Edits to a minibinder against L-dopachrome isomerase

The target is L-dopachrome isomerase from Pyrus ussuriensis x Pyrus communis.

Target sequence: MPTFNLFTDVPVDGVVASDILKDATKAVSKIIGKPESYVMILLNRTLPIASACTEEPAVYAELISIGSIGPGVNEKLSSTIAEVLETKLSIDSSRSYIKFYDVERSFFGFNGSTF

Starting binder sequence: NNLTPEEREAALRRARREARANLAEAMALIPSDIVKALYHIMEAFNFANEYVLTSGDPADEARFDAFLEANPGVNPLDKEDLRRLIRSFRRLLQ

Structure prediction before any mutation:
Amino acid sequence: MPTFNLFTDVPVDGVVASDILKDATKAVSKIIGKPESYVMILLNRTLPIASACTEEPAVYAELISIGSIGPGVNEKLSSTIAEVLETKLSIDSSRSYIKFYDVERSFFGFNGSTF
Amino acid sequence: NNLTPEEREAALRRARREARANLAEAMALIPSDIVKALYHIMEAFNFANEYVLTSGDPADEARFDAFLEANPGVNPLDKEDLRRLIRSFRRLLQ
Repeated sequence: MPTFNLFTDVPVDGVVASDILKDATKAVSKIIGKPESYVMILLNRTLPIASACTEEPAVYAELISIGSIGPGVNEKLSSTIAEVLETKLSIDSSRSYIKFYDVERSFFGFNGSTF
Repeated sequence: NNLTPEEREAALRRARREARANLAEAMALIPSDIVKALYHIMEAFNFANEYVLTSGDPADEARFDAFLEANPGVNPLDKEDLRRLIRSFRRLLQ
């Protein structure tokens, strides 16, 4: 169950937010190689962010996955998500950060159990 | 890609075998532990993606992408949805 948690200082309206959720779901599904219904996207908008000593538009994100990630996949995710956010939110890719977490099945809970 | 042709072929066979083994385990678990069955379905997807990346063949990528597009809304807690997904996945891996 890939989980993508996105944080930005951009005040994203509901229509654009829905569009980002759809585009991110498709990108994560295609690149990780799992059905869209197995993907979760969180968009945390309008949060104060300072990066490189400015408060210009920025994004921090986390991708949590039980396997399916590594150098090649992570590079594709980083570039694809940066492109989506630059297109949709005008966030320069130099101000976009993604941390990747490859987690063990027992450290990820679902439906009142672990995987 | 640093693999010799022989190493690539062995890696492809291994990935396919592991995907199929996980689907068999998932099918066996559906009646008793659907969350663990789901884990094995996710592992099958992991090995299928590894196959596509190792292959480097655009035809393999396109076939896997089409499979994902045909199965976007599989309910992870519906036993029959998972059984249908597993059967379709096995056909993909043939």

All structures and binding outcomes here are computed predictions, not measurements.

Round 1 changes the binder's L to K at position 38, in helix 2, and F to D at position 64, in helix 3. L38 packs against the target's M1, Y38, F110 and F115, and F64 against its G33. Predicted binding is weaker than for the starting design. K38 loses M1 and D64 makes no lasting contact. Either charge may be a poor substitute for nonpolar packing.

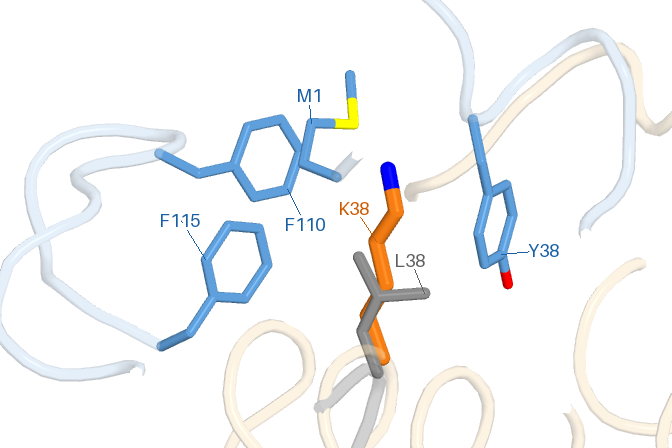
L to K at position 38 near the target's M1, Y38, F110 and F115, with the old side chain gray, the new one orange and target residues blue. Throughout, dashed lines are the polar contacts of just the one model drawn; the description keeps to bonds found in a majority of the models.

Round 2 changes L to E at position 68, in helix 3, and P to W at loop position 76. L68 rests on the target's G33, K34 and P35, and P76 on its M1, Y38 and F110. The pair comes out far behind in the prediction. The binder has no reliable placement, possibly because of the added charge or the bulky ring.

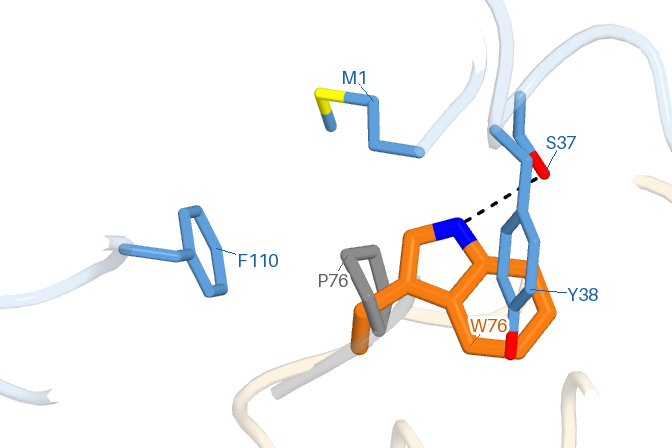
P to W at position 76, with the target's M1, S37, Y38 and F110.

In round 3, the edit is F to V at position 45, where helix 2 meets the target's K34 and P35. Predicted affinity decreases sharply, and the modeled complex becomes uncertain. Valine is probably too short to cover this surface, and its branching suits a helix less well.

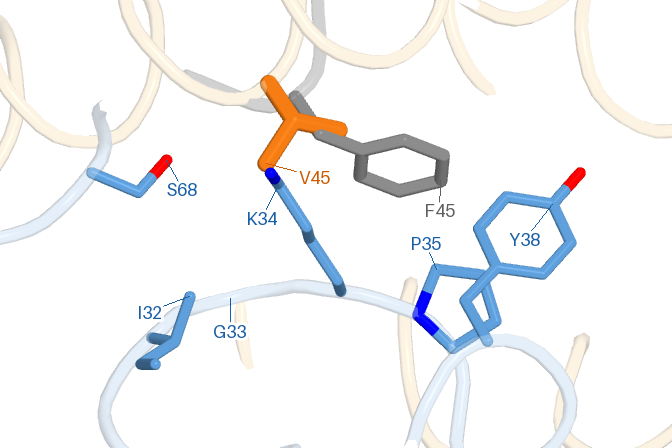
F to V at position 45, with the target's K34, P35 and Y38.

Round 4 changes Y to F at position 39, a helix 2 residue lying against the target's R105 and F115. The variant is predicted to bind worse. F39 keeps both partners, so the contacts do not explain why removing the hydroxyl matters.

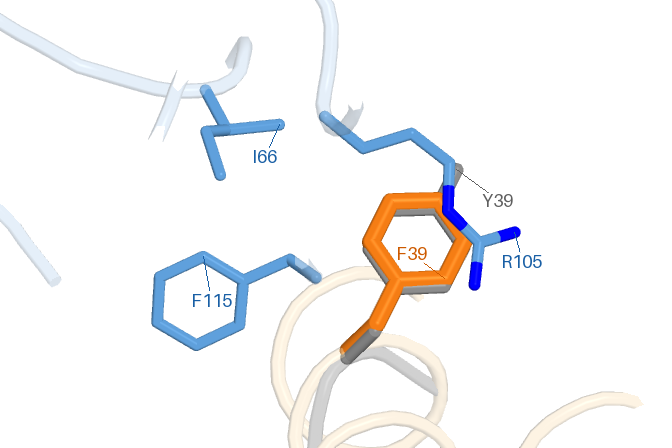
Y to F at position 39, with the target's I66, R105 and F115.

Round 5 makes two edits in helix 2, K to Y at position 36 and M to W at position 42. K36 hydrogen-bonds to the target's T114 backbone and packs on F115, close to the like charge of R105. M42 touches the target's M1, K34 and F115. The variant scores far below the starting design and finds no dependable binding position. Either large ring could crowd the interface.

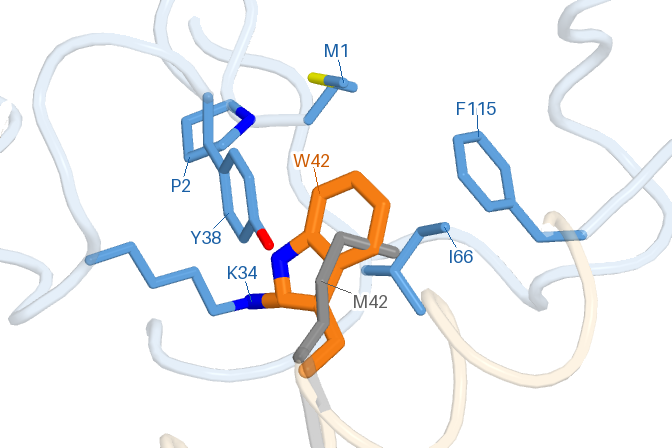
M to W at position 42, with the target's M1, K34, Y38 and F115.

Round 6 changes L to K at position 82, in helix 4, which only grazes the target's Y38. Predicted binding is about the same, and the edit is not kept. K82 and the binder's I41 and M42 now pack on Y38, but P76 leaves it and hydrogen bonds to the target's I66 and S37 are lost. These shifts may cancel.

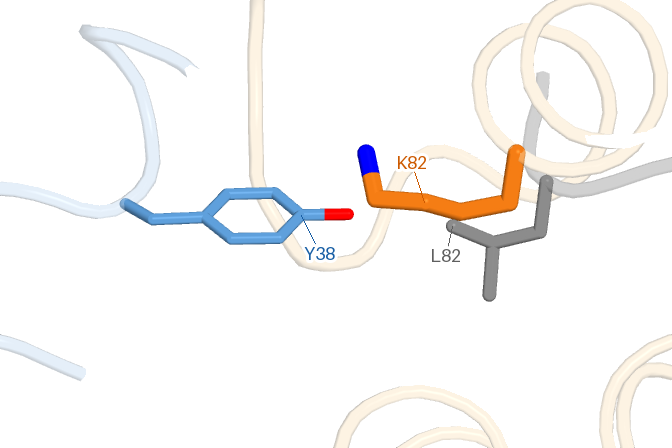
L to K at position 82, with the target's Y38.

Round 7 combines L to V at position 53, in helix 2, with D to S at position 65, in helix 3. L53 brushes the target's V73, and D65 forms a salt bridge with its K30. Predicted affinity is essentially unchanged, so the starting design stays. Neither new residue holds a target contact, suggesting that this salt bridge contributes little.

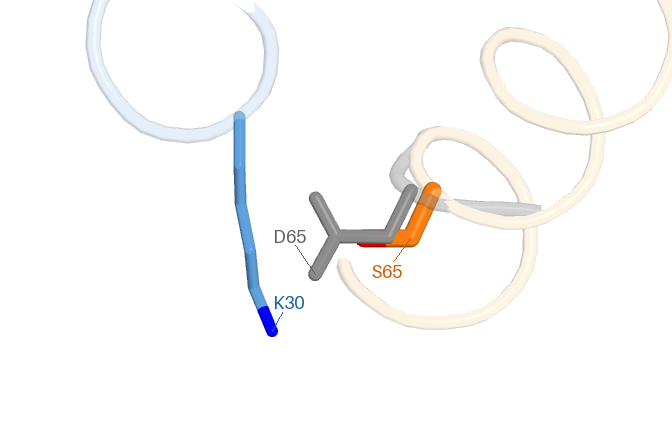
D to S at position 65, with the target's K30.

Round 8 changes L to I at position 68 and V to L at loop position 74. L68 covers the target's G33, K34 and P35, while the V74 backbone hydrogen-bonds to its S37. The pair comes out behind in the prediction. Both positions keep their partners, but the binder's P72 loses a bond to S37 and P76 leaves the target's F110. Either new shape may displace the loop.

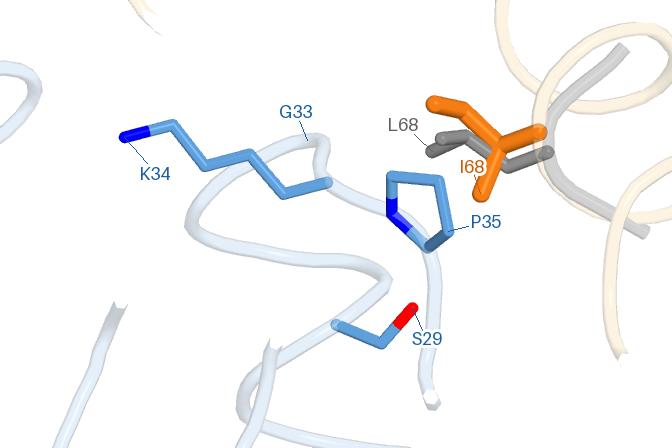
L to I at position 68, with the target's S29, G33, K34 and P35.

Round 9 changes K to L at position 36, replacing the lysine that contacts the target's T114 and F115 near R105. Predicted binding is much weaker. L36 merely skims R105, and the T114 and F115 contacts disappear. The lysine's reach and hydrogen bonding apparently outweigh any repulsion from the arginine.

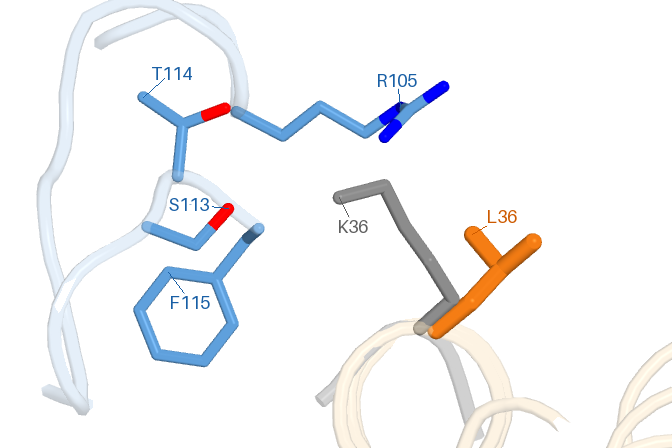
K to L at position 36, with the target's R105, S113, T114 and F115.

Round 10 pairs T to S at position 4, a loop residue with no stable target contact, with F to L at position 45, which sits on the target's K34 and P35. The variant scores below the starting design. S4 adds no contact, and L45 keeps K34 but misses P35. Reduced packing is a possible cause, though the edits are not separated here.

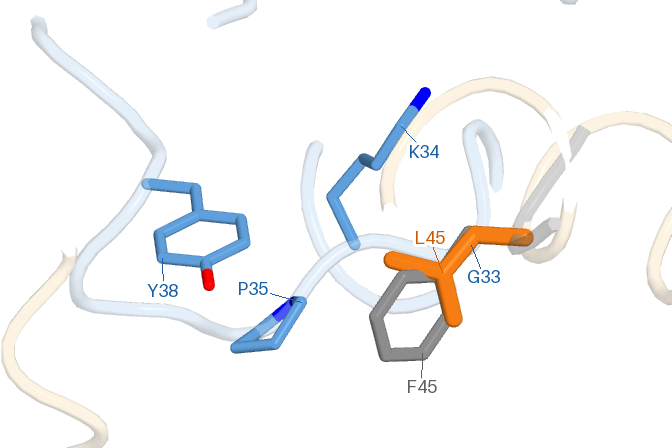
F to L at position 45, with the target's G33, K34, P35 and Y38.

In round 11, the edit is L to M at loop position 77, which packs on the target's F110 and N111. Predicted affinity decreases. M77 retains both partners, but the neighboring P76 slips off F110, so methionine may seat the loop less well.

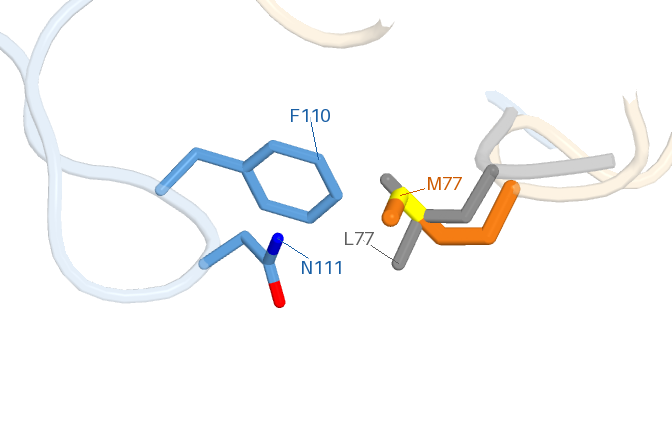
L to M at position 77, with the target's F110 and N111.

Round 12 changes P to A at position 72 and V to A at position 74. Both loop residues hydrogen-bond through their backbones to the target's S37, and P72 also packs on its E36. The pair is predicted to bind better and becomes the best design so far. The alanines preserve these contacts, and the binder's I41 and M42 gain packing on the target's Y38, although P76 loses F110. A slimmer loop may let helix 2 settle more snugly, but neither edit can be credited alone.

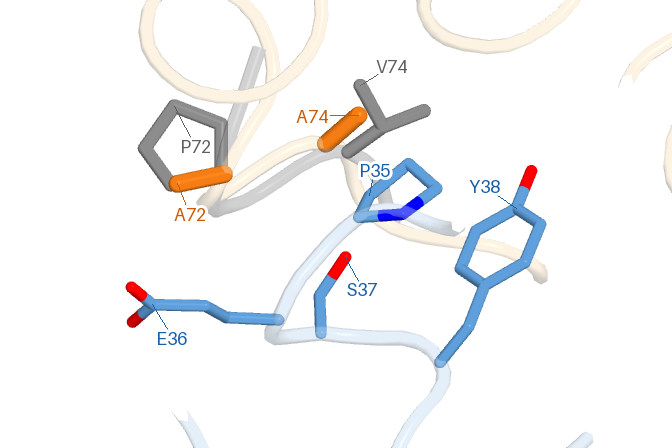
P to A at position 72 and V to A at position 74, with the target's P35, E36, S37 and Y38.

Round 13 changes N to S at position 46, in helix 2. N46 hydrogen-bonds to the target's K34, S68 and I66 backbone. The variant falls far behind the best design so far in the prediction, with no trustworthy binding arrangement. Serine's short hydroxyl group probably cannot span the partners that the amide links.

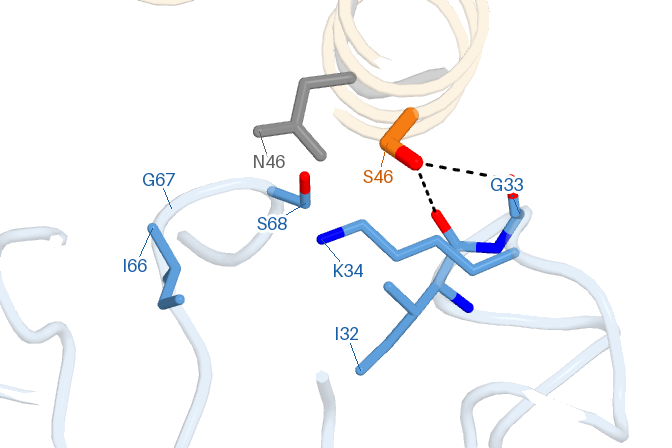
N to S at position 46, with the target's K34, I66, G67 and S68.

Round 14 changes A to I at position 74, whose backbone bonds to the target's S37. Predicted affinity drops steeply. That bond survives, but the binder's L38 loses the target's M1, Y38 and F115. Bulk in this loop may lever helix 2 off its hydrophobic patch.

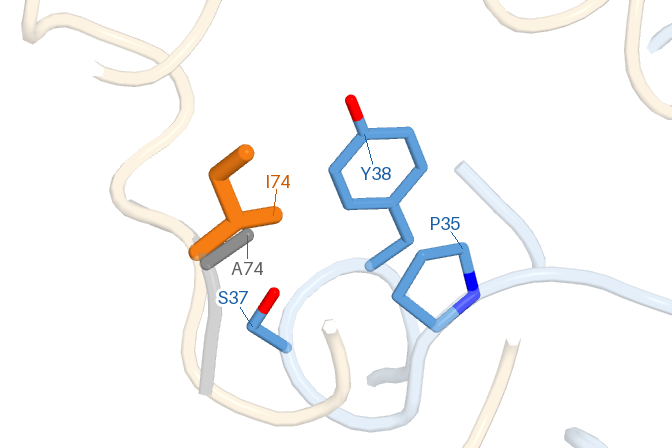
A to I at position 74, with the target's P35, S37 and Y38.

Round 15 changes Y to Q at position 39, against the target's R105 and F115. Predicted binding is weaker. Q39 touches both, yet the binder's K36 loses the target's T114 and F115, and I41 loses Y38. Glutamine seems to disturb how its neighbors sit.

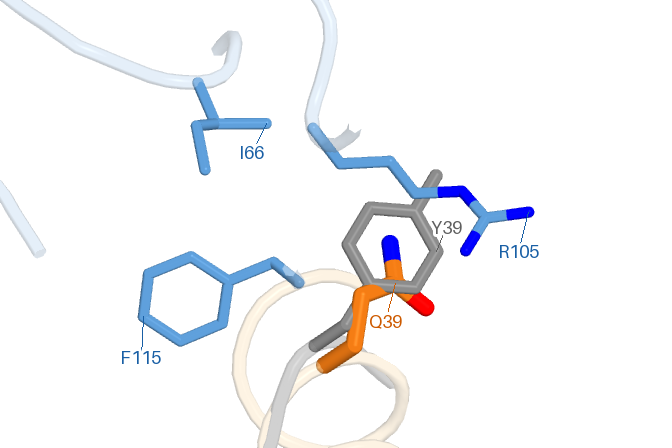
Y to Q at position 39, with the target's I66, R105 and F115.

Round 16 changes Y to G at position 39, removing the same ring from R105 and F115. The edit comes out ahead in the prediction and is carried forward. G39 hardly contacts either residue, but the binder's K36 gains hydrogen bonds to the target's R105, S113 and T114. The vacated space probably lets this part of the helix approach more closely.

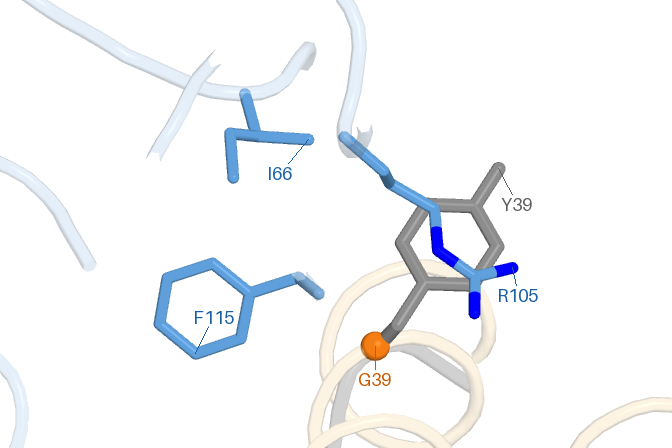
Y to G at position 39, with the target's I66, R105 and F115.

Round 17 changes F to L at position 45, this time alone, at the contact with the target's K34 and P35. The variant scores level with the best design so far and is not kept. L45 trades P35 for the target's Y38. That replacement contact, absent in round 10, may be why leucine suffices here.

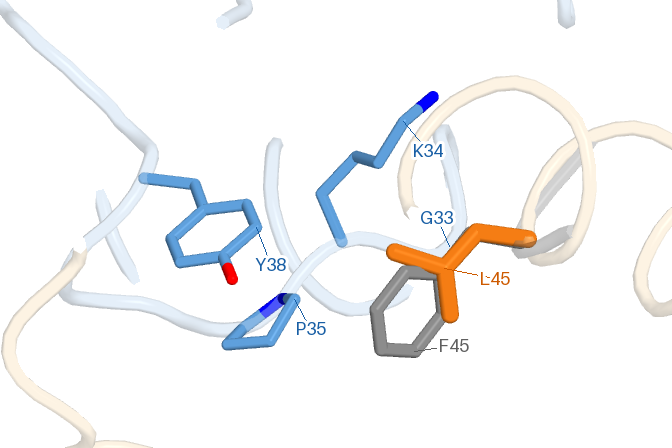
F to L at position 45, with the target's G33, K34, P35 and Y38.

Round 18 changes G to E at position 39, where glycine is scarcely in contact with the target's R105 and F115. The variant is predicted to bind much worse. E39 packs on both and forms a salt bridge with R105, but the binder's K36 loses its bonds to R105 and S113, and V35 leaves S113. Refilling the space appears to cost more than the charge pair returns.

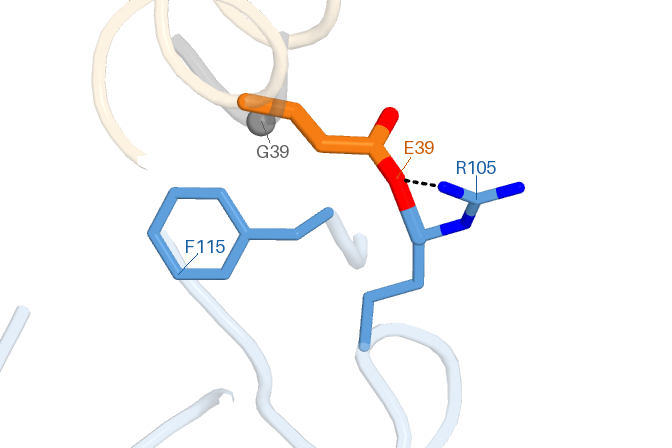
G to E at position 39, with the target's R105 and F115.

Round 19 changes E to D at position 61, in helix 3, and L to H at position 77. E61 forms a salt bridge with the target's K30, and L77 packs on its F110 and N111. Predicted affinity increases, and both edits are kept. D61 loses the bridge and H77 retains only F110, while the binder's N49 gains hydrogen bonds to the target's I32 and G33 backbone. A small repositioning may explain the gain, but which edit drives it is unresolved.

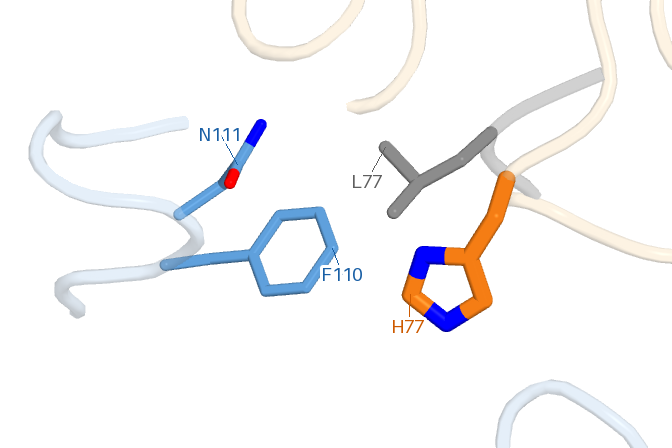
L to H at position 77, with the target's F110 and N111.

The round 19 design is the best overall, carrying G39, D61, A72, A74 and H77. Its modeled interface is confident, and its predicted binding is far stronger than that of the starting design.

Final binder sequence: NNLTPEEREAALRRARREARANLAEAMALIPSDIVKALGHIMEAFNFANEYVLTSGDPADDARFDAFLEANAGANPHDKEDLRRLIRSFRRLLQ

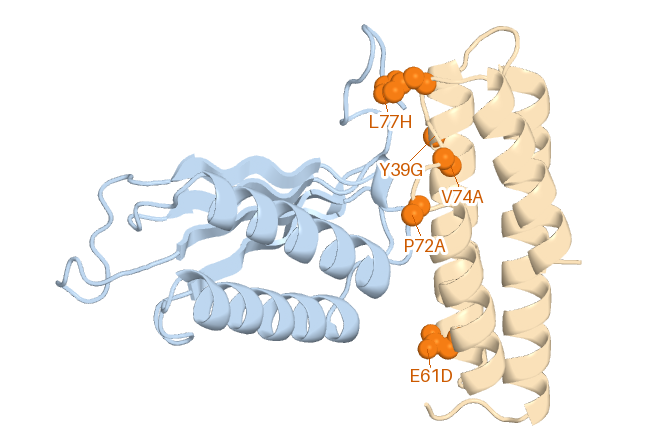
The final complex, with the target pale blue, the binder pale orange and side chains that differ from the start as orange spheres.

Against this target, the predictions favor a helix that lays nonpolar V35, L38 and M42 across the patch formed by the target's M1, Y38, F110 and F115. They favor lysine at binder position 36 to bond with the target's S113 and T114, and glycine at 39 to leave room beside R105. Position 45 needs a sizable hydrophobic side chain, phenylalanine or in one setting leucine, against the target's K34, with L68 packing nearby. Asparagine at 46 supplies hydrogen bonds to the target's K34, I66 and S68, supported by N49. In the loop, the favored pair is alanine at 72 and 74, with backbones bonded to the target's S37.

The predictions disfavor leucine at 36, valine at 45, serine at 46, methionine at 77, bulk at 74 and glutamate at 39. Charges at 38, 64 or 68 and large rings at 36, 42 or 76 also fare poorly, though only tested in pairs. Individual salt bridges to the target's K30 appear dispensable, and a new one to R105 does not make up for lost close fit.